Q: The target is a MarR family transcriptional regulator from Alphaproteobacteria.

Target sequence: MARQPSKPQASKSQASKSMTVDPSDRMAHLVKLAGKALVRALQMRLAQISVAHGHWTFLRVLWQQDGLSQVELGAVAGVTRPSTSAAVKAMEELGYVELRQQKGNRKNVYVFLTAAGRALERKLVPLAVDVNKIALEGFSAADEKRLRSMLLKITENLAEDEVV

Starting minibinder: MTPEEMLDQYMEDPFNFVALLRLAEQLRDYFGLTPERFRKAIVEHILAFDDYMENLNDPDVDLTDEEAAEAHRQILQALIAEIEAQ

Computed backbone of the complex, before any changes:
């Protein structure tokens, strides 16, 4: 039987669709969407135990390398200096870190984990593991390994792209 | 102290996460929240704080610091209104 008759359509709907470019054609957008979904899932879990996501970001760096300067910590975490300073002060007040000023360097404040801040790893890392488990449901082990390699490769390729 | 005054006090230094936790505790005491309602409220306040920090630090968010702070205040006002209505 014959198909549906064509009707004149406003080109306006086509213009609207051109503003929503196919996500598969925009690598940066897809990666950002996936990243934001991962962050939100972790935020929801951290909030249940009264931990700010920004504090998690710093703590996971400090668990690997304790005693970073506040400036280094902010740079590694990708957080502005005012936000870093406020988070570090809050974590000190909460008893997770201690601040020390090194001799002869009055501009640098160094951030050290307390016993309580070190112990948080056991509580917080499992939450991040759970988020990853959910995010990767339906992936084979091979797909997960390949995805990890691909994301790391993107990071490596762009690390050499310095405009100087 | 009213909830609006508690919010005004927090907004004097909205970078301060401990001040945010204090705001949630003040609201618990003012409204007499059950432990269950308090857990929901404090979670919602922490998530609002996380969103505010993201707005300040995400280069893709086109907000001034003042606009981000105003959005943060408005979200917290809405959360407080939700508590009051329940």
């Amino acid at each position: 039987m014959a198909r549906q008759p064509s009707k004149p359509q406003a080109s306006k709907s086509q213009a609207s669709k051109s503003m929503t470019v196919d996500p598969s054609d925009r690598m940066a957008h897809l990666v950002k969407l996936a990243g934001k979904a991962l962050v939100r899932a972790l935020q929801m879990r951290l909030a249940q135990i009264s931990v700010a996501h920004g504090h998690w970001t710093f703590l996971r760096v400090l668990w690997q390398q304790d005693g970073l300067s506040q400036v280094e910590l902010g740079a590694v975490a990708g957080v502005t200096r005012p936000s870093t300073s406020a988070a570090v002060k809050a974590m000190e007040e909460l008893g997770y870190v201690e601040l020390r000023q090194q001799k002869g360097n009055r501009k640098n404040v160094y951030v050290f984990l307390t016993a309580a801040g070190r112990a948080l790893e056991r509580k917080l890392v499992p939450l991040a593991v759970d988020v990853n488990k959910i995010a990767l449901e339906g992936f084979s082990a091979a797909d997960e390994k390949r995805l990890r390699s691909m994301l790391l490769k993107i990071t490596e390729n762009l690390a050499e792209d310095e405009v100087v | 102290m009213t909830p609006e005054e508690m919010l005004d006090q927090y907004m004097e230094d909205p970078f301060n996460f401990v001040a945010l936790l204090r705001l949630a505790e003040q609201l618990r005491d003012y409204f007499g929240l059950t432990p269950e309602r308090f857990r929901k409220a404090i979670v919602e306040h922490i998530l609002a704080f996380d969103d505010y920090m993201e707005n300040l630090n995400d280069p893709d968010v086109d907000l001034t610091d003042e606009e981000a702070a105003e959005a943060h205040r408005q979200i917290l006002q809405a959360l407080i209104a939700e508590i009051e209505a329940q």

A: All structures and outcomes here are computed predictions, and none has been confirmed by experiment.

Q: If we make D50Y in the binder, do we lose affinity?

A: Yes, predicted affinity falls sharply from the starting design, our reference. Asp50, in binder helix 3, rests against the target's Gln43 and His53 and hydrogen-bonds to the His53 backbone. Tyrosine gives no reliable pose, perhaps because it cannot replace that bond.

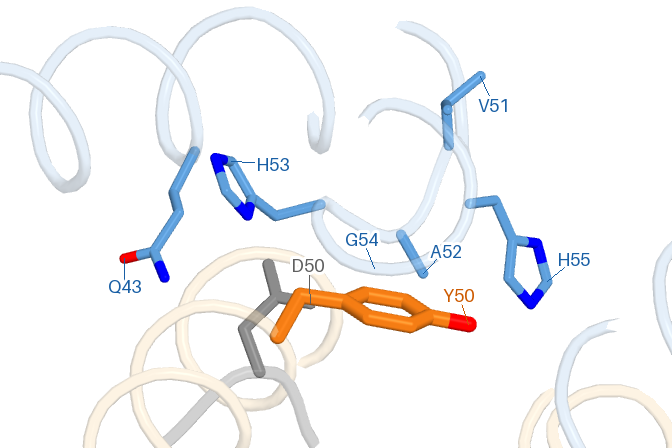
D50Y laid onto the reference pose near target Gln43 and His53, with the old side chain gray, the new one orange and target residues blue. Here and below, any dashes link polar atoms that lie close in one sampled model; some don't hold up in repeat predictions, and the text doesn't count them.

Q: Does D50N leave binding unchanged?

A: No, predicted binding drops steeply, again without a dependable pose. Asparagine is about the size of aspartate, which suggests that the negative charge matters beside the target's His53 backbone.

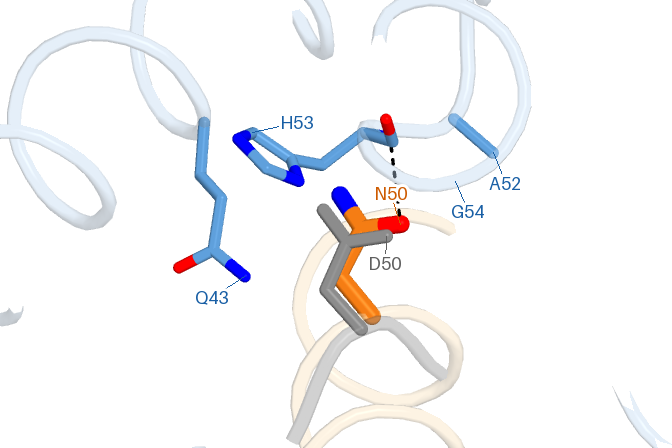
D50N beside target Gln43 and His53.

Q: Is R39Q harmful or helpful to the complex?

A: Very helpful, the prediction says. Arg39 in binder helix 3 has no stable partner, whereas glutamine hydrogen-bonds to both the backbone and side chain of target Gln48. Those bonds probably outweigh the loss of binder Phe15's contact with target Pro82. This variant becomes the reference.

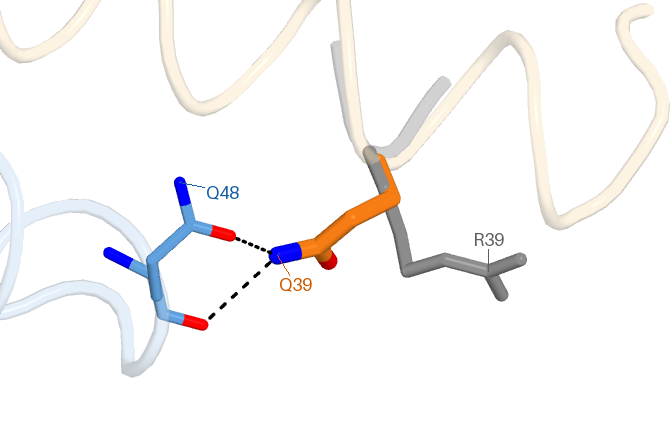
R39Q beside target Gln48.

Q: If we add V43T, do we lose affinity?

A: No, we gain predicted affinity, and the mutation is kept. In binder helix 3, valine touches target Ala47 and Gln48, while threonine touches only Ala47. Swapping a methyl for a hydroxyl may suit this partly polar spot, though the contacts alone do not explain the gain.

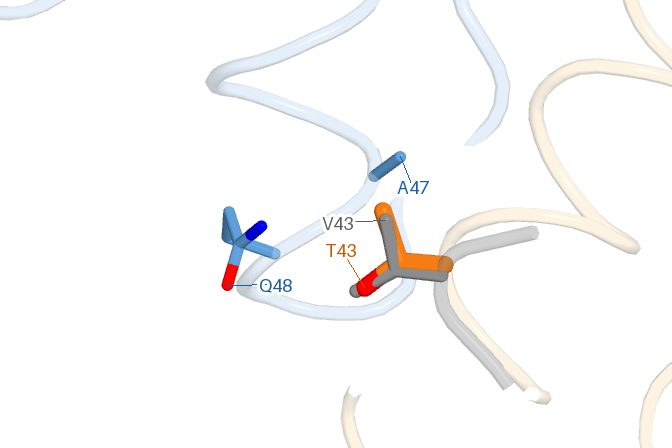
V43T with target Ala47 and Gln48.

Q: Does Q39T leave binding unchanged?

A: No, modelled binding goes far down. The hydrogen bonds to target Gln48 disappear and the binder shifts, putting its Thr39 against target Leu94. Threonine is plausibly too short to make glutamine's bonds.

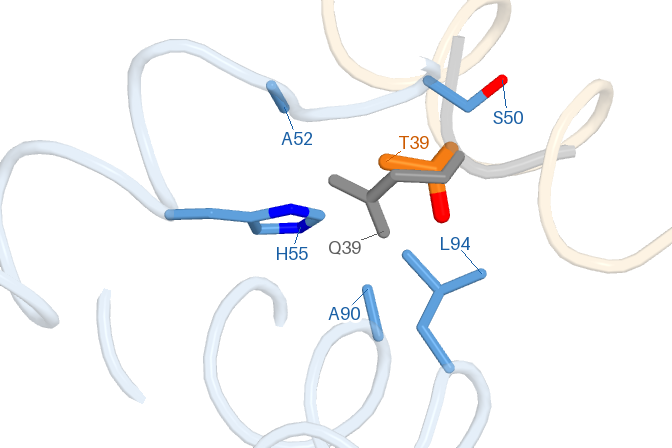
Q39T, with the old binder laid onto the new pose, near target His55 and Leu94.

Q: Is I46M harmful or helpful?

A: Strongly harmful in the prediction. Ile46 in binder helix 3 sits against target Ala47 and Ser50. Methionine keeps both and adds Val51, but the binder loses Gln39's bond to the target backbone, Leu47's contact with target Ala47 and Phe49's with target Ala52. The longer side chain seems to unseat its neighbours.

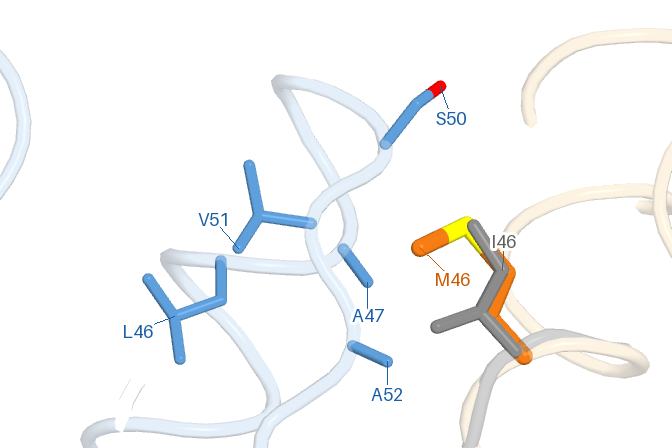
I46M against target Ala47, Ser50 and Val51.

Q: If we make D60Q, do we lose affinity?

A: Yes, computed affinity falls. Asp60, in a binder loop, forms a salt bridge with target Lys32. Neutral glutamine offers only a hydrogen bond, and binder Asp58 loses its bridge to that lysine too, so charge pairing appears useful here.

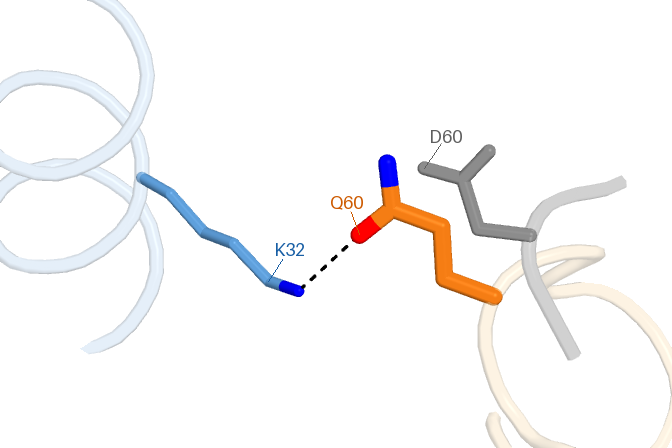
D60Q beside target Lys32.

Q: Does D58E leave binding unchanged?

A: No, it is predicted to weaken greatly. Asp58 in the same loop pairs with target Lys32, but glutamate finds no lasting contact. The charge is the same, so the extra methylene probably misplaces the carboxylate.

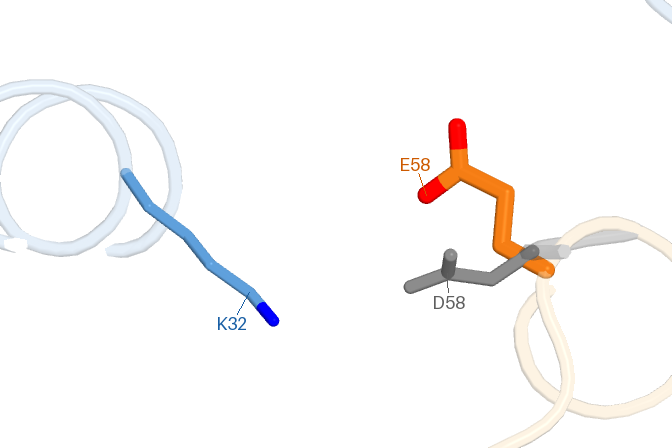
D58E near target Lys32.

Q: Is T43A harmful or helpful to the complex?

A: Harmful, as modelled. Alanine still touches target Ala47, as threonine does, so no lost partner explains it. The smaller side chain may fill the space less well.

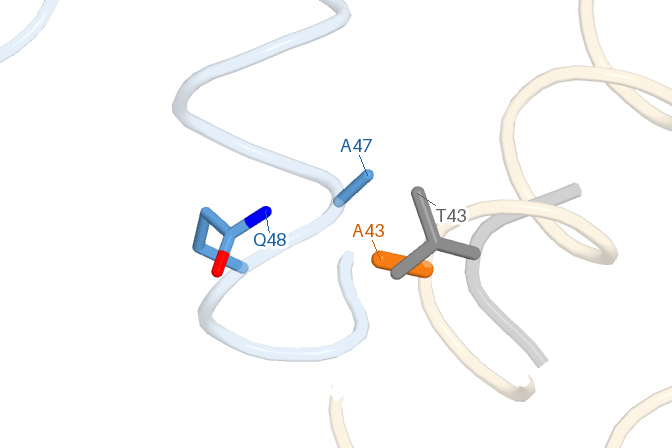
T43A with target Ala47 and Gln48.

Q: Do we lose affinity with T43G?

A: Yes, the expected loss is large, and no trustworthy pose emerges. Glycine leaves no side chain to meet target Ala47, and its flexibility may also destabilize binder helix 3.

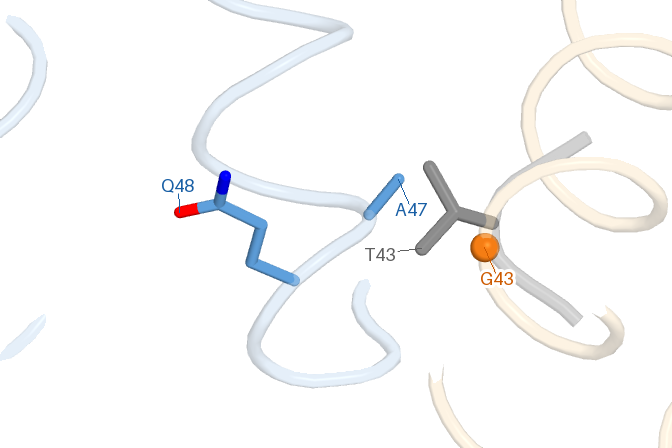
T43G near target Ala47 and Gln48.

Q: Does I46T leave binding unchanged?

A: No, predicted binding is much weaker. Threonine keeps target Ala47 but gives up Ser50, which binder Ile42 now touches. Taken with methionine, this suggests that the site needs isoleucine's shape as well as its nonpolar surface.

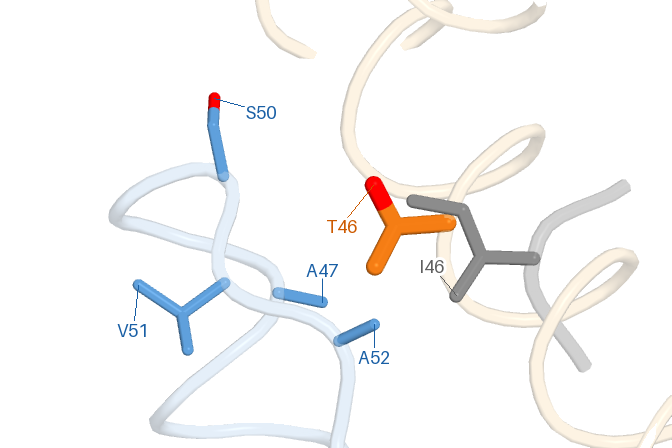
I46T near target Ala47 and Ser50.

Q: Is D50Y harmful or helpful now that the reference carries R39Q/V43T?

A: Again very harmful in the prediction. The model cannot place the binder with confidence, so those mutations apparently do not make up for Asp50's contacts with target Gln43 and His53.

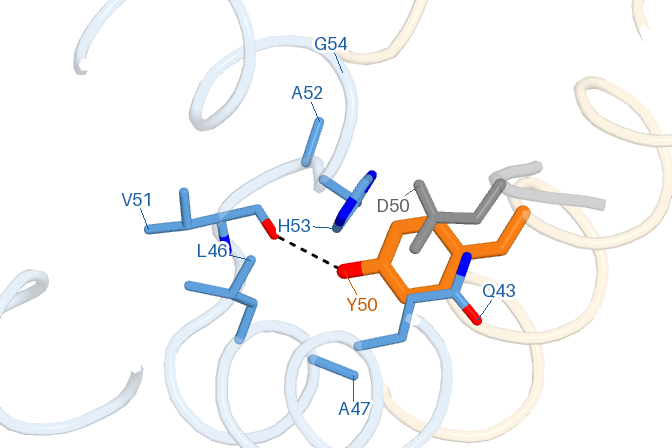
D50Y among target Gln43, Ala52 and His53.

Q: If we make T43Y, do we lose affinity?

A: Yes, computed affinity drops heavily. Tyrosine reaches target Met44 and Gln48 as well as Ala47, but binder Leu47 loses its contact with Met44. The ring probably crowds the existing packing despite touching more of the target.

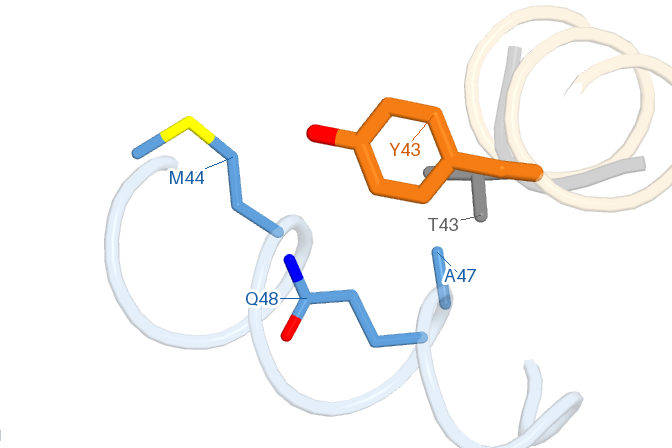
T43Y against target Met44, Ala47 and Gln48.

Q: Does Q39Y leave binding unchanged?

A: No, modelled binding falls a long way, and the pose is uncertain. A rigid aromatic ring presumably cannot reproduce the glutamine amide's bonds to target Gln48.

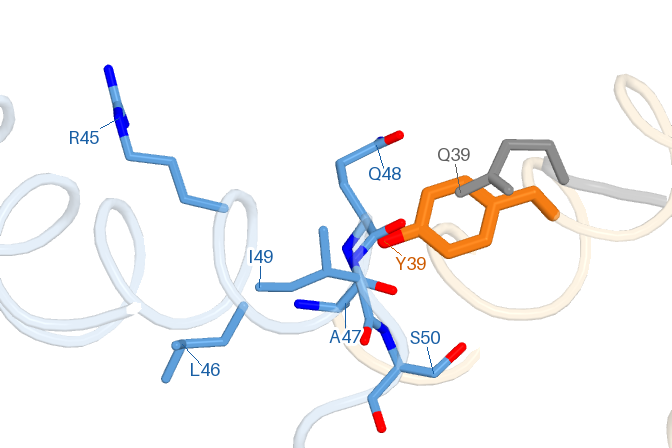
Q39Y laid onto the reference pose near target Ala47, Gln48 and Ile49.

Q: Is F15M harmful or helpful?

A: Helpful, by prediction, and this variant becomes the reference. In this binder loop, phenylalanine lies against target Ala86, whereas methionine meets Pro82. A flexible nonpolar chain may fit this part of the target helix better than a flat ring.

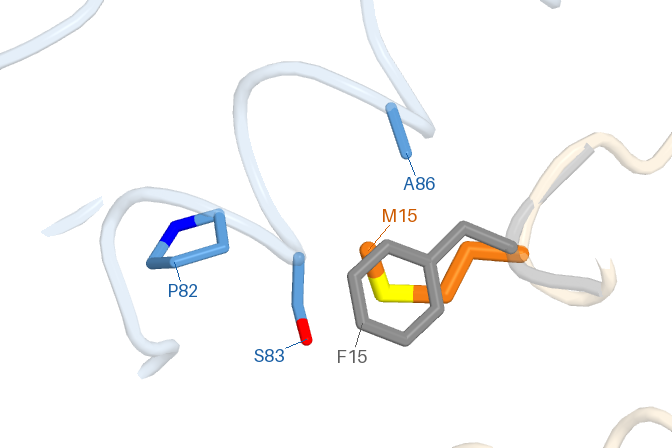
F15M with target Pro82, Ser83 and Ala86.

Q: Do we lose affinity with F17P?

A: Yes, predicted affinity plunges, with no convincing pose. Phe17 in binder helix 2 nestles against target Ala52, His55 and Leu94. Proline removes the aromatic ring and lacks a backbone NH, so both the packing and the helix may suffer.

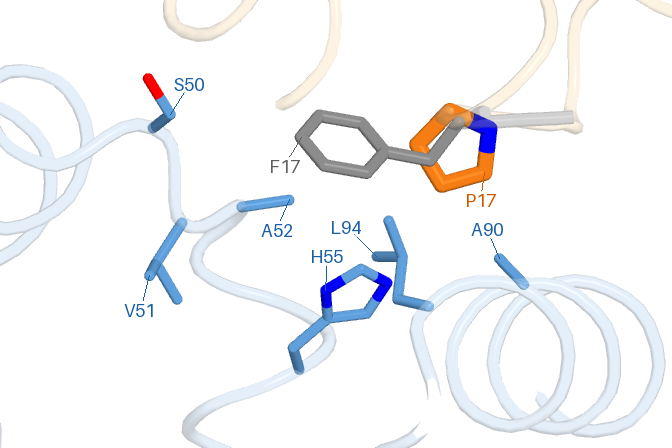
F17P near target Ala52, His55 and Leu94.

Q: Does T43S leave binding unchanged?

A: No, computed binding goes down. Serine keeps the contact with target Ala47 and adds hydrogen bonds to its backbone and to Gln48, so the contacts do not account for the loss. Threonine's methyl group may give a snugger fit.

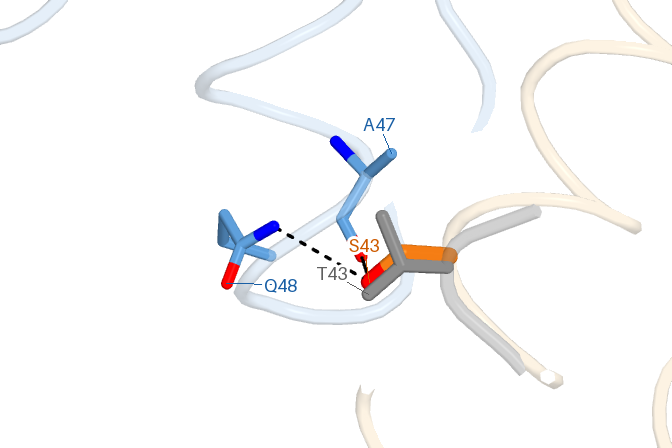
T43S beside target Ala47 and Gln48.

Q: Which variant is best overall?

A: F15M/R39Q/V43T, which has a confidently modelled interface and is predicted to bind far better than the start.

Its sequence: MTPEEMLDQYMEDPMNFVALLRLAEQLRDYFGLTPERFQKAITEHILAFDDYMENLNDPDVDLTDEEAAEAHRQILQALIAEIEAQ

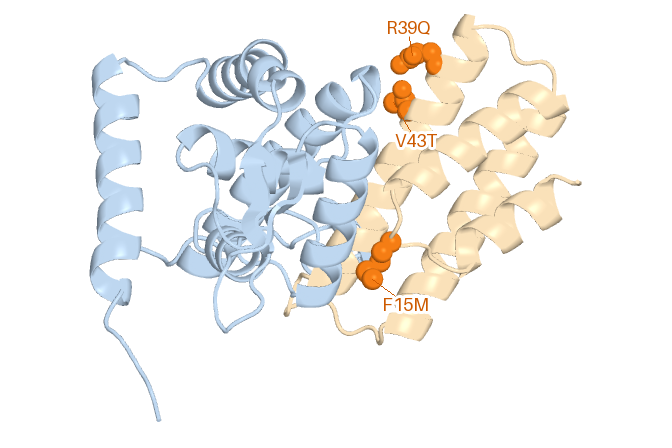
The final complex, with the target pale blue, the binder pale orange and the F15M/R39Q/V43T side chains as orange spheres.

Q: What does this target want from a binder?

A: The predictions favor a closely fitted helix 3: glutamine at 39 to hydrogen-bond with target Gln48, small, branched threonine at 43 against Ala47, isoleucine at 46 against Ala47 and Ser50, and aspartate at 50 to meet the His53 backbone. Elsewhere on the binder, they favor flexible Met15 on target Pro82, aromatic Phe17 (compared only with proline) on the patch around Leu94, and short, acidic Asp58 and Asp60 paired with target Lys32.

They argue against tyrosine at binder positions 39, 43 and 50, arginine or threonine at 39, anything smaller than threonine at 43, and proline at 17. Even modest changes look costly: removing the charge at 50 or 60, lengthening the side chain at 46 or 58, or making 46 smaller and polar. Extra contacts alone do not improve predicted binding, especially when neighbouring residues lose theirs.